Scientist: The target is a bacterial pyridoxamine 5'-phosphate oxidase N-terminal domain-containing protein, with this sequence: MKRHGWPWRGTIGGMPEMTATEADQFLRETRIAKIAYLHEGGAPTIVPVWFEWDGEVARVFTSRTSPKAHRIAADPRVALTVEEPVGVHERWVTIEGTAAISETGTVELLARLARRYYDPVRAEQAIASWTVKPEMWVTLTITPSRIRSSK

The starting minibinder is: GEKRREDAYKEAIEIQERAVAKADKAASDDDMDAIMNQGFREFAVVIARLRATGDPLDNEQAIALAGFLWHLF

A model of the two together, with the target as the first chain:
Amino acid sequence: MKRHGWPWRGTIGGMPEMTATEADQFLRETRIAKIAYLHEGGAPTIVPVWFEWDGEVARVFTSRTSPKAHRIAADPRVALTVEEPVGVHERWVTIEGTAAISETGTVELLARLARRYYDPVRAEQAIASWTVKPEMWVTLTITPSRIRSSK
Amino acid sequence: GEKRREDAYKEAIEIQERAVAKADKAASDDDMDAIMNQGFREFAVVIARLRATGDPLDNEQAIALAGFLWHLF
């Protein structure tokens, strides 16, 4: 018996992928993302982040000293995923790609993200507090090589 | 008061500056982990000191510093 003789073929069990328009809309919604990056030796690690999507790239801010910034400088391969919460139909989008590190526009990104993820009062407090030394922050710009999804 | 909150914020900046200086010299993931763990311990002291006062404004500053720490990963 051939191994592919199993009665199940993958074509009837797969969840549909989102269209490009659906994935773009999903990525523009405010969600906690999880970013995966690689330790030395190639072991994966994942941490939660705030992010924004502009239709072409995802952007994250983090400290210059963060483990993710340090590791990404050495190995730029990343994945970033967002999903629906427990109790909602299981939709998700994953961006696979590479991250570049820059200081350009980082305070503006921090401010946009604080206003996106916090209520207005808390956002303004965070922006004022976190930007006294603005040079401590860097931008991770994630350029997709592949976008995967399920709806 | 206001002086305590200003001093706490200044201390947080100094913690971050020391961590950056050490990270520039880091040779491995283990070195980076040690730098981050030291920073977490130092931030925890600042946050605890603010919370211990019972002042609502000090607590607001402690919350802001905890959010700051969350983004250091």

Colleague: All the structures and binding outcomes here are computed predictions, and none has been measured in an experiment.

Scientist: What happens with Gln61Tyr? The binder's Gln61, in helix 3, has no lasting contact with the target.

Colleague: The modelled interface stays about the same. The tyrosine only grazes target Gln125, so its ring seems to find little surface to cover. The starting design remains the parent, the best design so far, on which each variant is built.

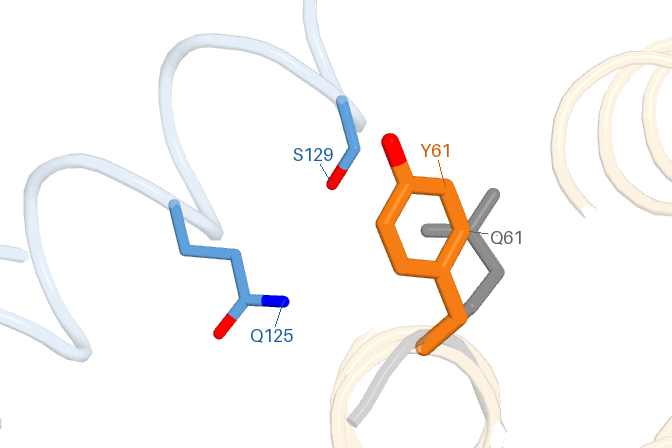
Gln61Tyr near target Gln125 and Ser129, with the old side chain in gray, the new one in orange and target residues in blue. Here and below, any dashes link polar atoms that lie close in one sampled model; the description keeps to bonds found in a majority of the models.

Scientist: How about Glu60Lys with Leu72Ile, both in helix 3? Glu60 brushes target Gln125, and Leu72 rests against target Ser63.

Colleague: There is no appreciable change. Lys60 makes a backbone hydrogen bond to target Gln125, and Ile72 reaches target Met136 and Trp137 as well as Ser63. Two losses may offset this: the salt bridge from binder Asp29 to target Arg71, and the hydrogen bond from binder Phe73 to target Lys68.

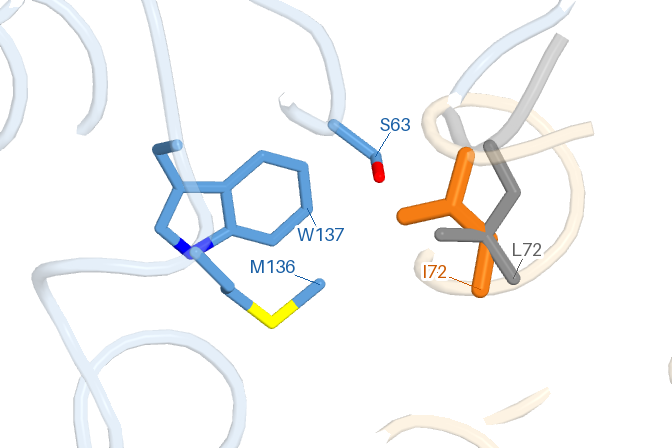
Leu72Ile beside target Ser63, Met136 and Trp137.

Scientist: In helix 1, binder Tyr9 lies against target Ser129 and hydrogen-bonds to its backbone, while Val20 contacts target Thr65. What do Tyr9Asp and Val20His do?

Colleague: Together they leave the modelled interface level with the parent's. Asp9 still hydrogen-bonds to Ser129, and His20 touches target Arg64 along with Thr65. Each position keeps its partner, which may explain the tolerance.

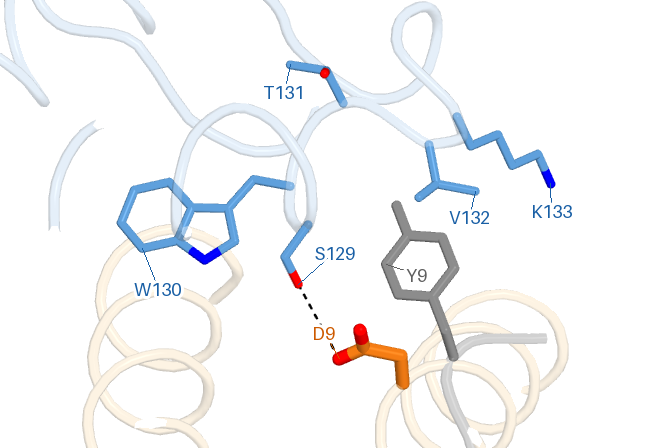
Tyr9Asp with the target stretch from Ser129 to Lys133.

Scientist: And Ile13Thr with Phe73Tyr? Ile13 in helix 1 leans on target Lys133, and the binder's terminal Phe73 hydrogen-bonds through its backbone to target Lys68.

Colleague: The prediction hardly moves. Thr13 keeps only a faint contact with Lys133, and Tyr73 retains the bond to Lys68, as one might expect of an interaction made by the backbone.

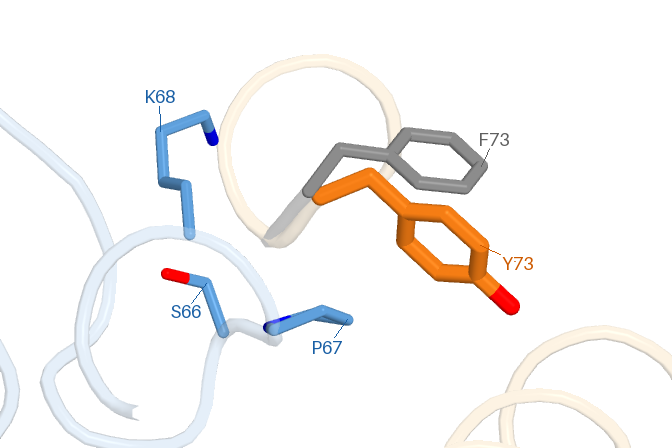
Phe73Tyr near target Ser66, Pro67 and Lys68.

Scientist: Binder Ile63, in helix 3, just reaches target Arg122. What comes of Ile63Val?

Colleague: The modelled interface holds steady. Valine makes the same glancing contact, so the extra carbon of isoleucine apparently contributes little in this parent.

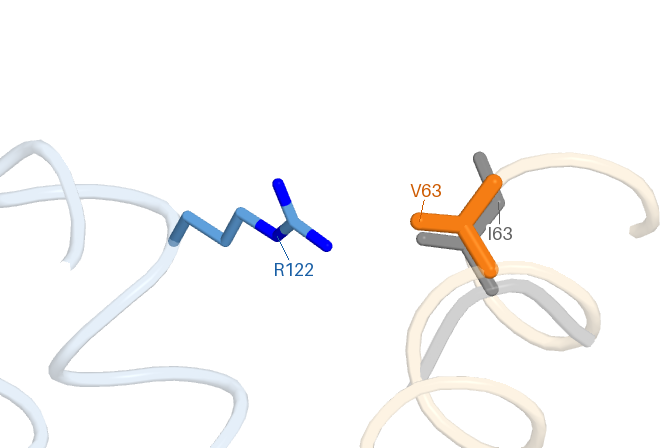
Ile63Val next to target Arg122.

Scientist: What about Ala26Ser, in a binder loop where alanine has no persistent target contact?

Colleague: It fares about as well as the parent. Serine finds no regular partner either, probably because its hydroxyl is too far from the target.

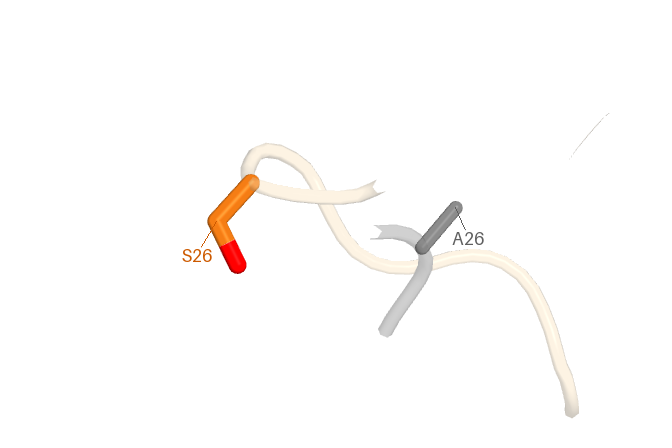
Ala26Ser with the old binder laid onto the new pose, and no target residue near enough to draw.

Scientist: Take His71Met with Phe73Asp. His71, in helix 3, sits among target Trp50, Phe61, Trp130 and Trp137, and its backbone hydrogen-bonds to target Thr62 and Ser63. Phe73 has its backbone bond to target Lys68.

Colleague: The modelled interface deteriorates sharply, and the binder can no longer be placed reliably. Flexible methionine may be a poor substitute for a flat ring in that aromatic pocket, or added charge at the terminus may be unfavorable. The pair doesn't separate those possibilities.

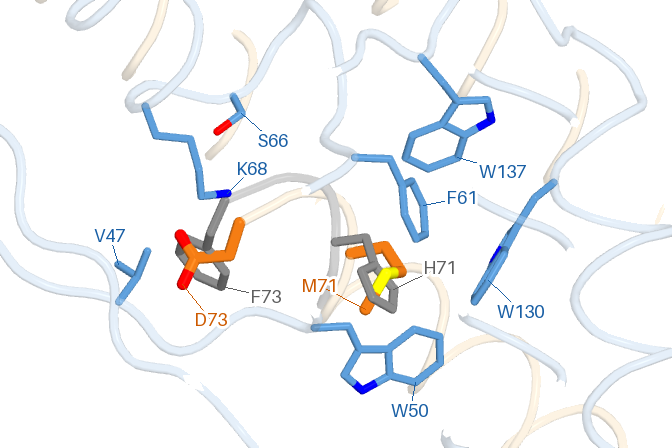
His71Met and Phe73Asp with target residues including Trp50, Phe61, Lys68, Trp130 and Trp137.

Scientist: How does Ala19His fare? This helix 1 alanine lightly touches target Thr65.

Colleague: It makes no real difference. Despite its size, histidine has no sustained target contact, which suggests a position at the margin of the site. The parent is still the starting design.

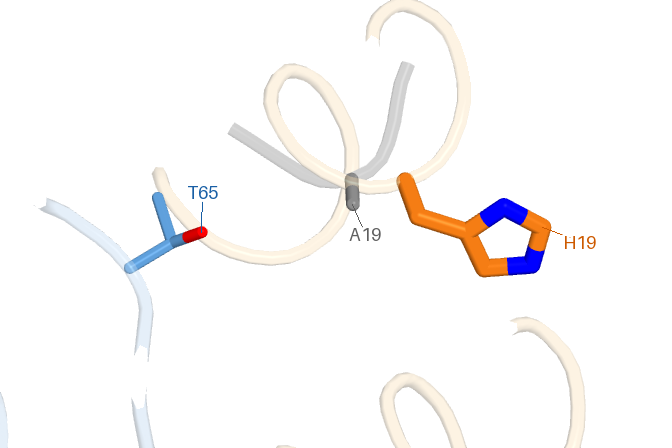
Ala19His shown with target Thr65.

Scientist: In helix 2, binder Met32 rests on target His70. What does Met32Tyr do?

Colleague: The modelled interface improves, and this variant becomes the parent. Tyr32 keeps the His70 contact and adds a hydrogen bond to the backbone of target Thr65. A rigid ring tipped with a hydroxyl probably suits a spot offering both a packing surface and a polar backbone group. Elsewhere, binder Asp33 gains a hydrogen bond to target His39, while binder Gln16 and Ala23 lose their respective contacts with target Met136 and Thr65.

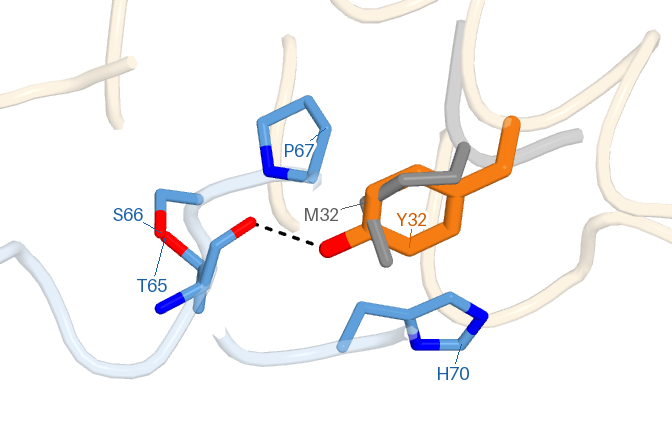
Met32Tyr beside target Thr65, Ser66, Pro67 and His70.

Scientist: What about Tyr32Glu with Met36Glu? Tyr32 has those contacts with target Thr65 and His70, and Met36, a helical turn along, lies on target Pro67.

Colleague: There is a large deterioration, with no dependable bound arrangement from which to read contacts. Putting carboxylates against a proline and its neighbors would likely carry a high cost in shedding water, though neither replacement can be blamed alone.

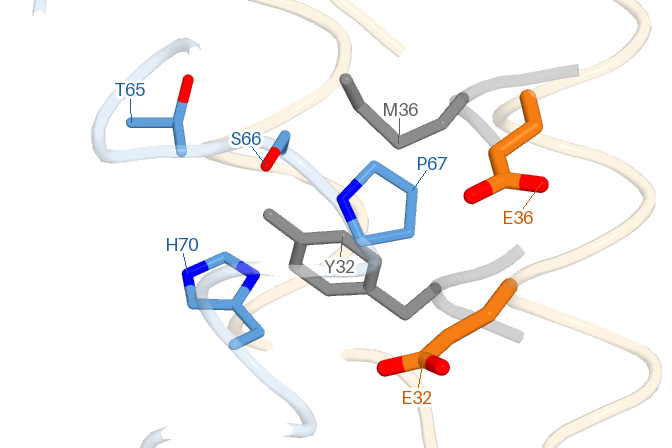
Tyr32Glu and Met36Glu with target Thr65, Ser66, Pro67 and His70.

Scientist: Binder Asp29, in helix 2, forms a salt bridge with target Arg71 and hydrogen-bonds to the backbone of target Glu40, close to that residue's negative charge. What follows from Asp29Asn?

Colleague: The modelled interface is essentially unchanged. Asn29 hydrogen-bonds to Glu40 and touches target His70, while binder Asp30 and Asp33 take over pairing with Arg71. That handover, and the removal of a like charge near Glu40, may make up for the lost bridge.

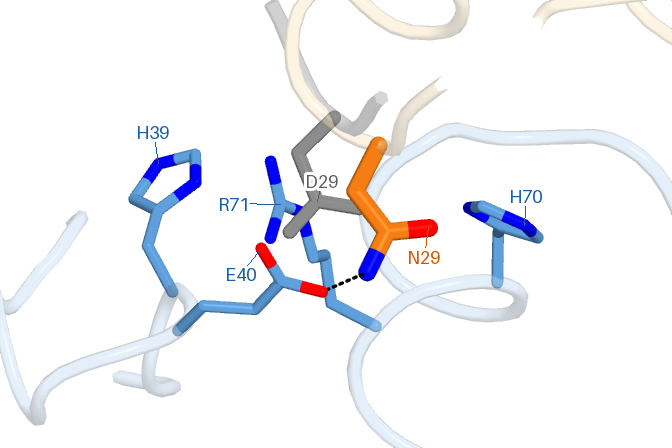
Asp29Asn among target His39, Glu40, His70 and Arg71.

Scientist: And Asp29His with Tyr32Thr? In the parent, Asp29 engages target Glu40 and Arg71, and Tyr32 engages target Thr65 and His70.

Colleague: With this pair the modelled interface deteriorates. His29 rests against target His39, Thr32 has no stable partner, and binder Asp33 loses its bond to His39. Binder Tyr9, Ile13 and Gln16 gain contacts with target Trp130, Met136 and Ser63 respectively, but these apparently cannot repay what helix 2 gives up.

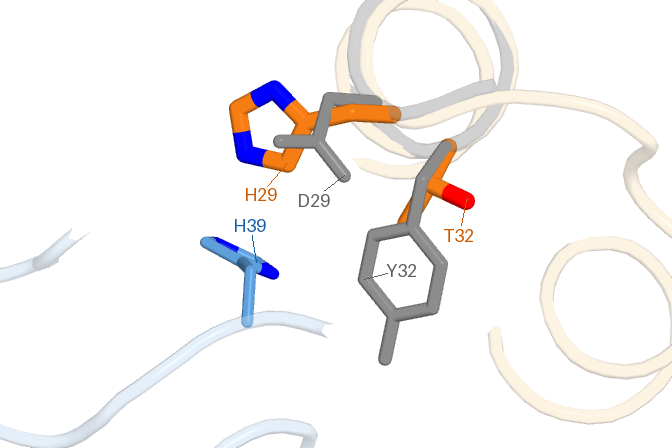
Asp29His and Tyr32Thr near target His39, with the old binder laid onto the new pose.

Scientist: What do Val20Ser and Asp33Leu do together? Val20 touches target Thr65, and Asp33 in helix 2 hydrogen-bonds to target His39.

Colleague: They improve the modelled interface, and both join Tyr32 in the parent. Ser20 adds a hydrogen bond to Thr65, and Leu33 settles on target Pro67. Binder Asp24 gains a salt bridge to target Arg64, binder Met36 regains Thr65, and binder Asp29 shifts its hydrogen bond from target Glu40 to His70. Matching hydroxyl to hydroxyl and leucine to a nonpolar ring could each help, but their shares are unknown.

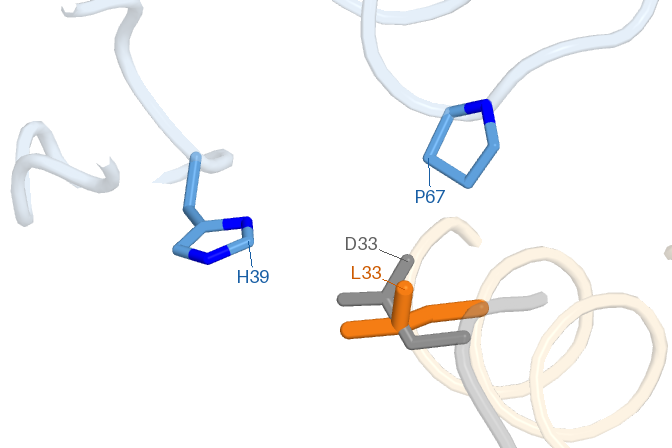
Asp33Leu with target His39 and Pro67.

Scientist: In helix 3, how about Ala64Ile with Leu72Ala? Ala64 skims target Trp130. Leu72 now contacts target Met136 and Trp137, with a backbone hydrogen bond to target Ser63.

Colleague: The modelled interface improves greatly, and both replacements are carried forward. Ile64 fits against target Arg122, Gln125, Ala126 and Trp130, with a backbone hydrogen bond to that tryptophan. Ala72 keeps Ser63 and Trp137. Target Arg122 also gains a salt bridge from binder Glu60 and packing from binder Ile63, although binder His71 loses its bond to Ser63. Isoleucine plausibly fills space that alanine leaves empty, but the smaller residue at 72 may also help the helix settle.

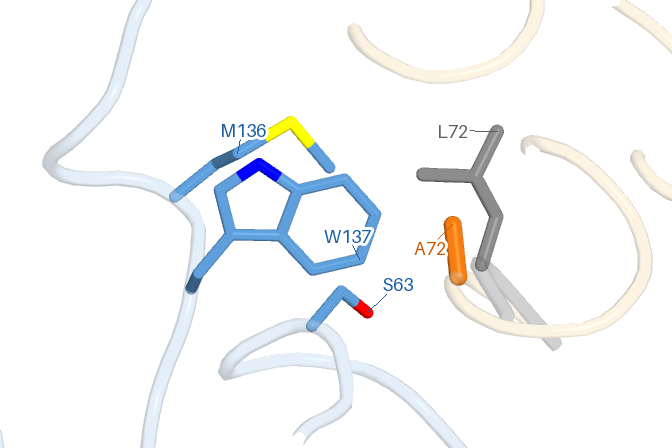
Leu72Ala beside target Ser63, Met136 and Trp137.

Scientist: Consider Met36Tyr with Gly67Met. Met36 lies against target Thr65 and Pro67, while Gly67 in helix 3 only brushes target Tyr118 and Trp130.

Colleague: Here the modelled interface deteriorates severely. Tyr36 keeps Pro67 but not Thr65, Met67 reaches target Trp50 and Trp130, and binder Leu33 comes off Pro67. Both replacements add bulk, so crowding at either position could be disturbing the fit.

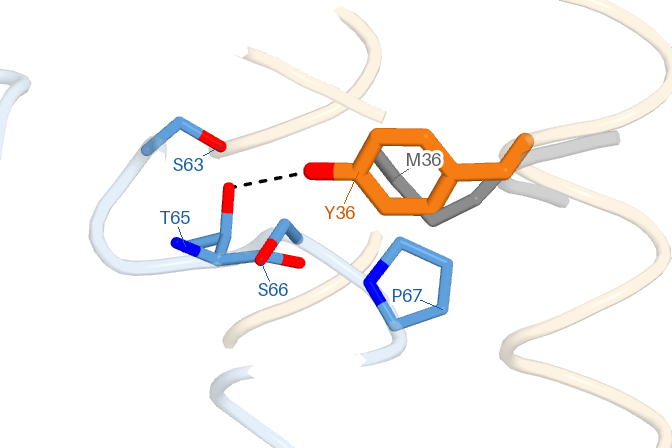
Met36Tyr near target Ser63, Thr65, Ser66 and Pro67.

Scientist: What about Tyr32His with Trp70Ile? Tyr32 still engages target Thr65 and His70, and Trp70 in helix 3 covers target Pro48, Val49 and Trp50.

Colleague: The result is comparable to the parent, which stays in place. His32 preserves the hydrogen bond to the Thr65 backbone and the His70 contact, suggesting that another polar ring can serve. Ile70 only grazes target Pro48 and Lys68, while binder His71 recovers its backbone bond to target Ser63. The contacts don't clearly explain why losing the tryptophan is tolerated.

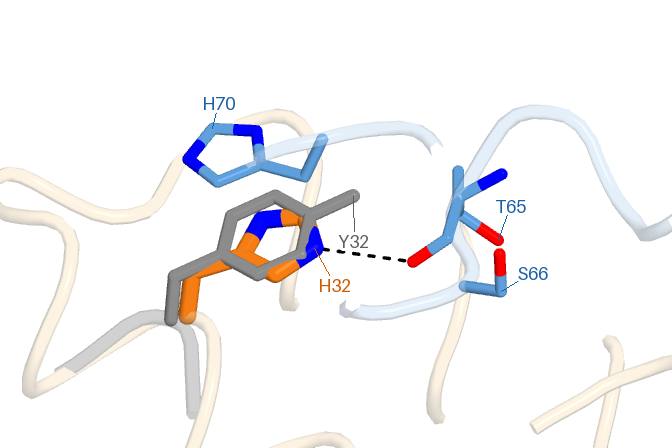
Tyr32His with target Thr65, Ser66 and His70.

Scientist: Binder Asp24, in helix 1, has the salt bridge to target Arg64. What happens with Asp24Lys?

Colleague: The modelled interface neither improves nor deteriorates appreciably. Lys24 gives up the bridge and just reaches target Thr65. Binder Met36 loses Thr65, while binder Trp70 picks up target Ile32. The bridge probably contributes little, as is common for charge pairs exposed to water.

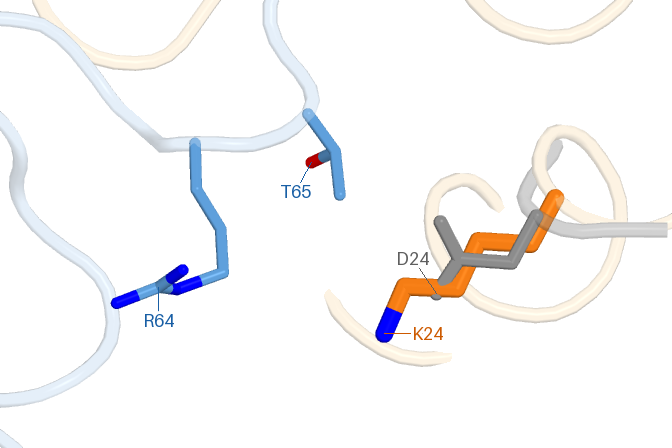
Asp24Lys near target Arg64 and Thr65.

Scientist: And Glu17Gln? Glu17, also in helix 1, lies against target Lys133 and forms a salt bridge with it.

Colleague: This variant is about even with the parent. Glutamine keeps the contact without the charge pairing, so a negative charge seems dispensable here.

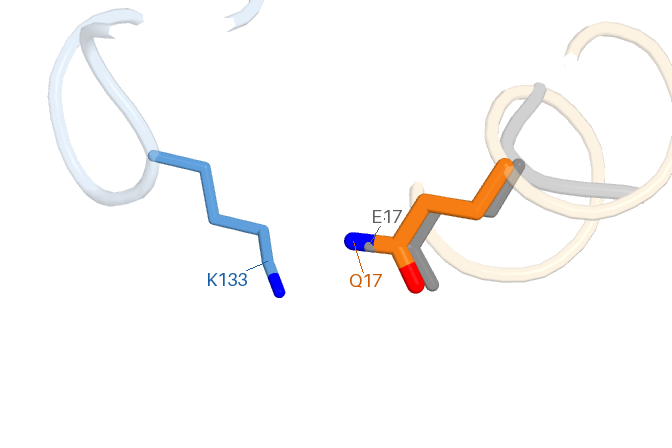
Glu17Gln beside target Lys133.

Scientist: How do Ser20Lys and Tyr32Asn fare together? Both parent residues touch and hydrogen-bond to target Thr65, and Tyr32 also rests on target His70.

Colleague: The modelled interface deteriorates by a wide margin. Lys20 still touches Thr65 and Asn32 still touches His70, but both hydrogen bonds disappear. Binder Asp24 also loses target Arg64, and binder Leu33 loses target Pro67. Lysine may be too long and asparagine too short to keep the arrangement around Thr65, though their effects can't be separated.

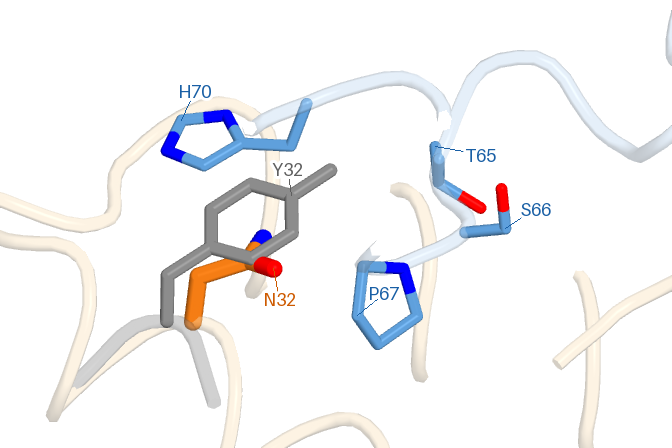
Tyr32Asn with target Thr65, Ser66, Pro67 and His70.

Scientist: Which design comes out best overall?

Colleague: The one carrying Val20Ser, Met32Tyr, Asp33Leu, Ala64Ile and Leu72Ala, whose interface is confidently predicted and far better than that of the start. Its sequence is: GEKRREDAYKEAIEIQERASAKADKAASDDDYLAIMNQGFREFAVVIARLRATGDPLDNEQAIILAGFLWHAF

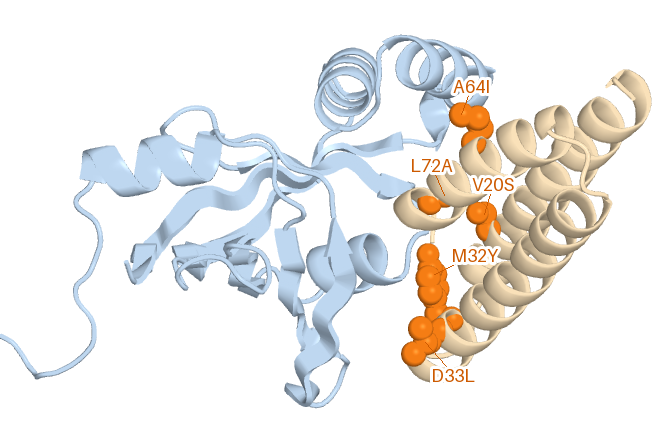
The whole final complex, with the target in pale blue, the binder in pale orange and side chains that differ from the start as orange spheres.

Scientist: So what does this target want from a binder?

Colleague: The predictions favor a close fit at two patches. Around target Thr65, Pro67 and His70, they favor a ring that can hydrogen-bond at binder position 32, with tyrosine the only replacement that helps in isolation. Paired replacements support a small hydroxyl side chain at 20 and nonpolar leucine and methionine at 33 and 36.

At the target's aromatic patch, the favored design keeps binder His71 among target Trp50, Phe61, Trp130 and Trp137, with binder Phe68, which no variant alters, alongside. It combines a branched hydrophobic residue at 64 with a small one at 72. The salt bridges from binder positions 17, 24 and 29 each look optional.

The combinations to avoid, on these predictions, are acids at 32 and 36, added bulk at 36 and 67, methionine at 71 with aspartate at 73, and pairs that trade the ring at 32 for a short polar side chain and lose the hydrogen bond to target Thr65.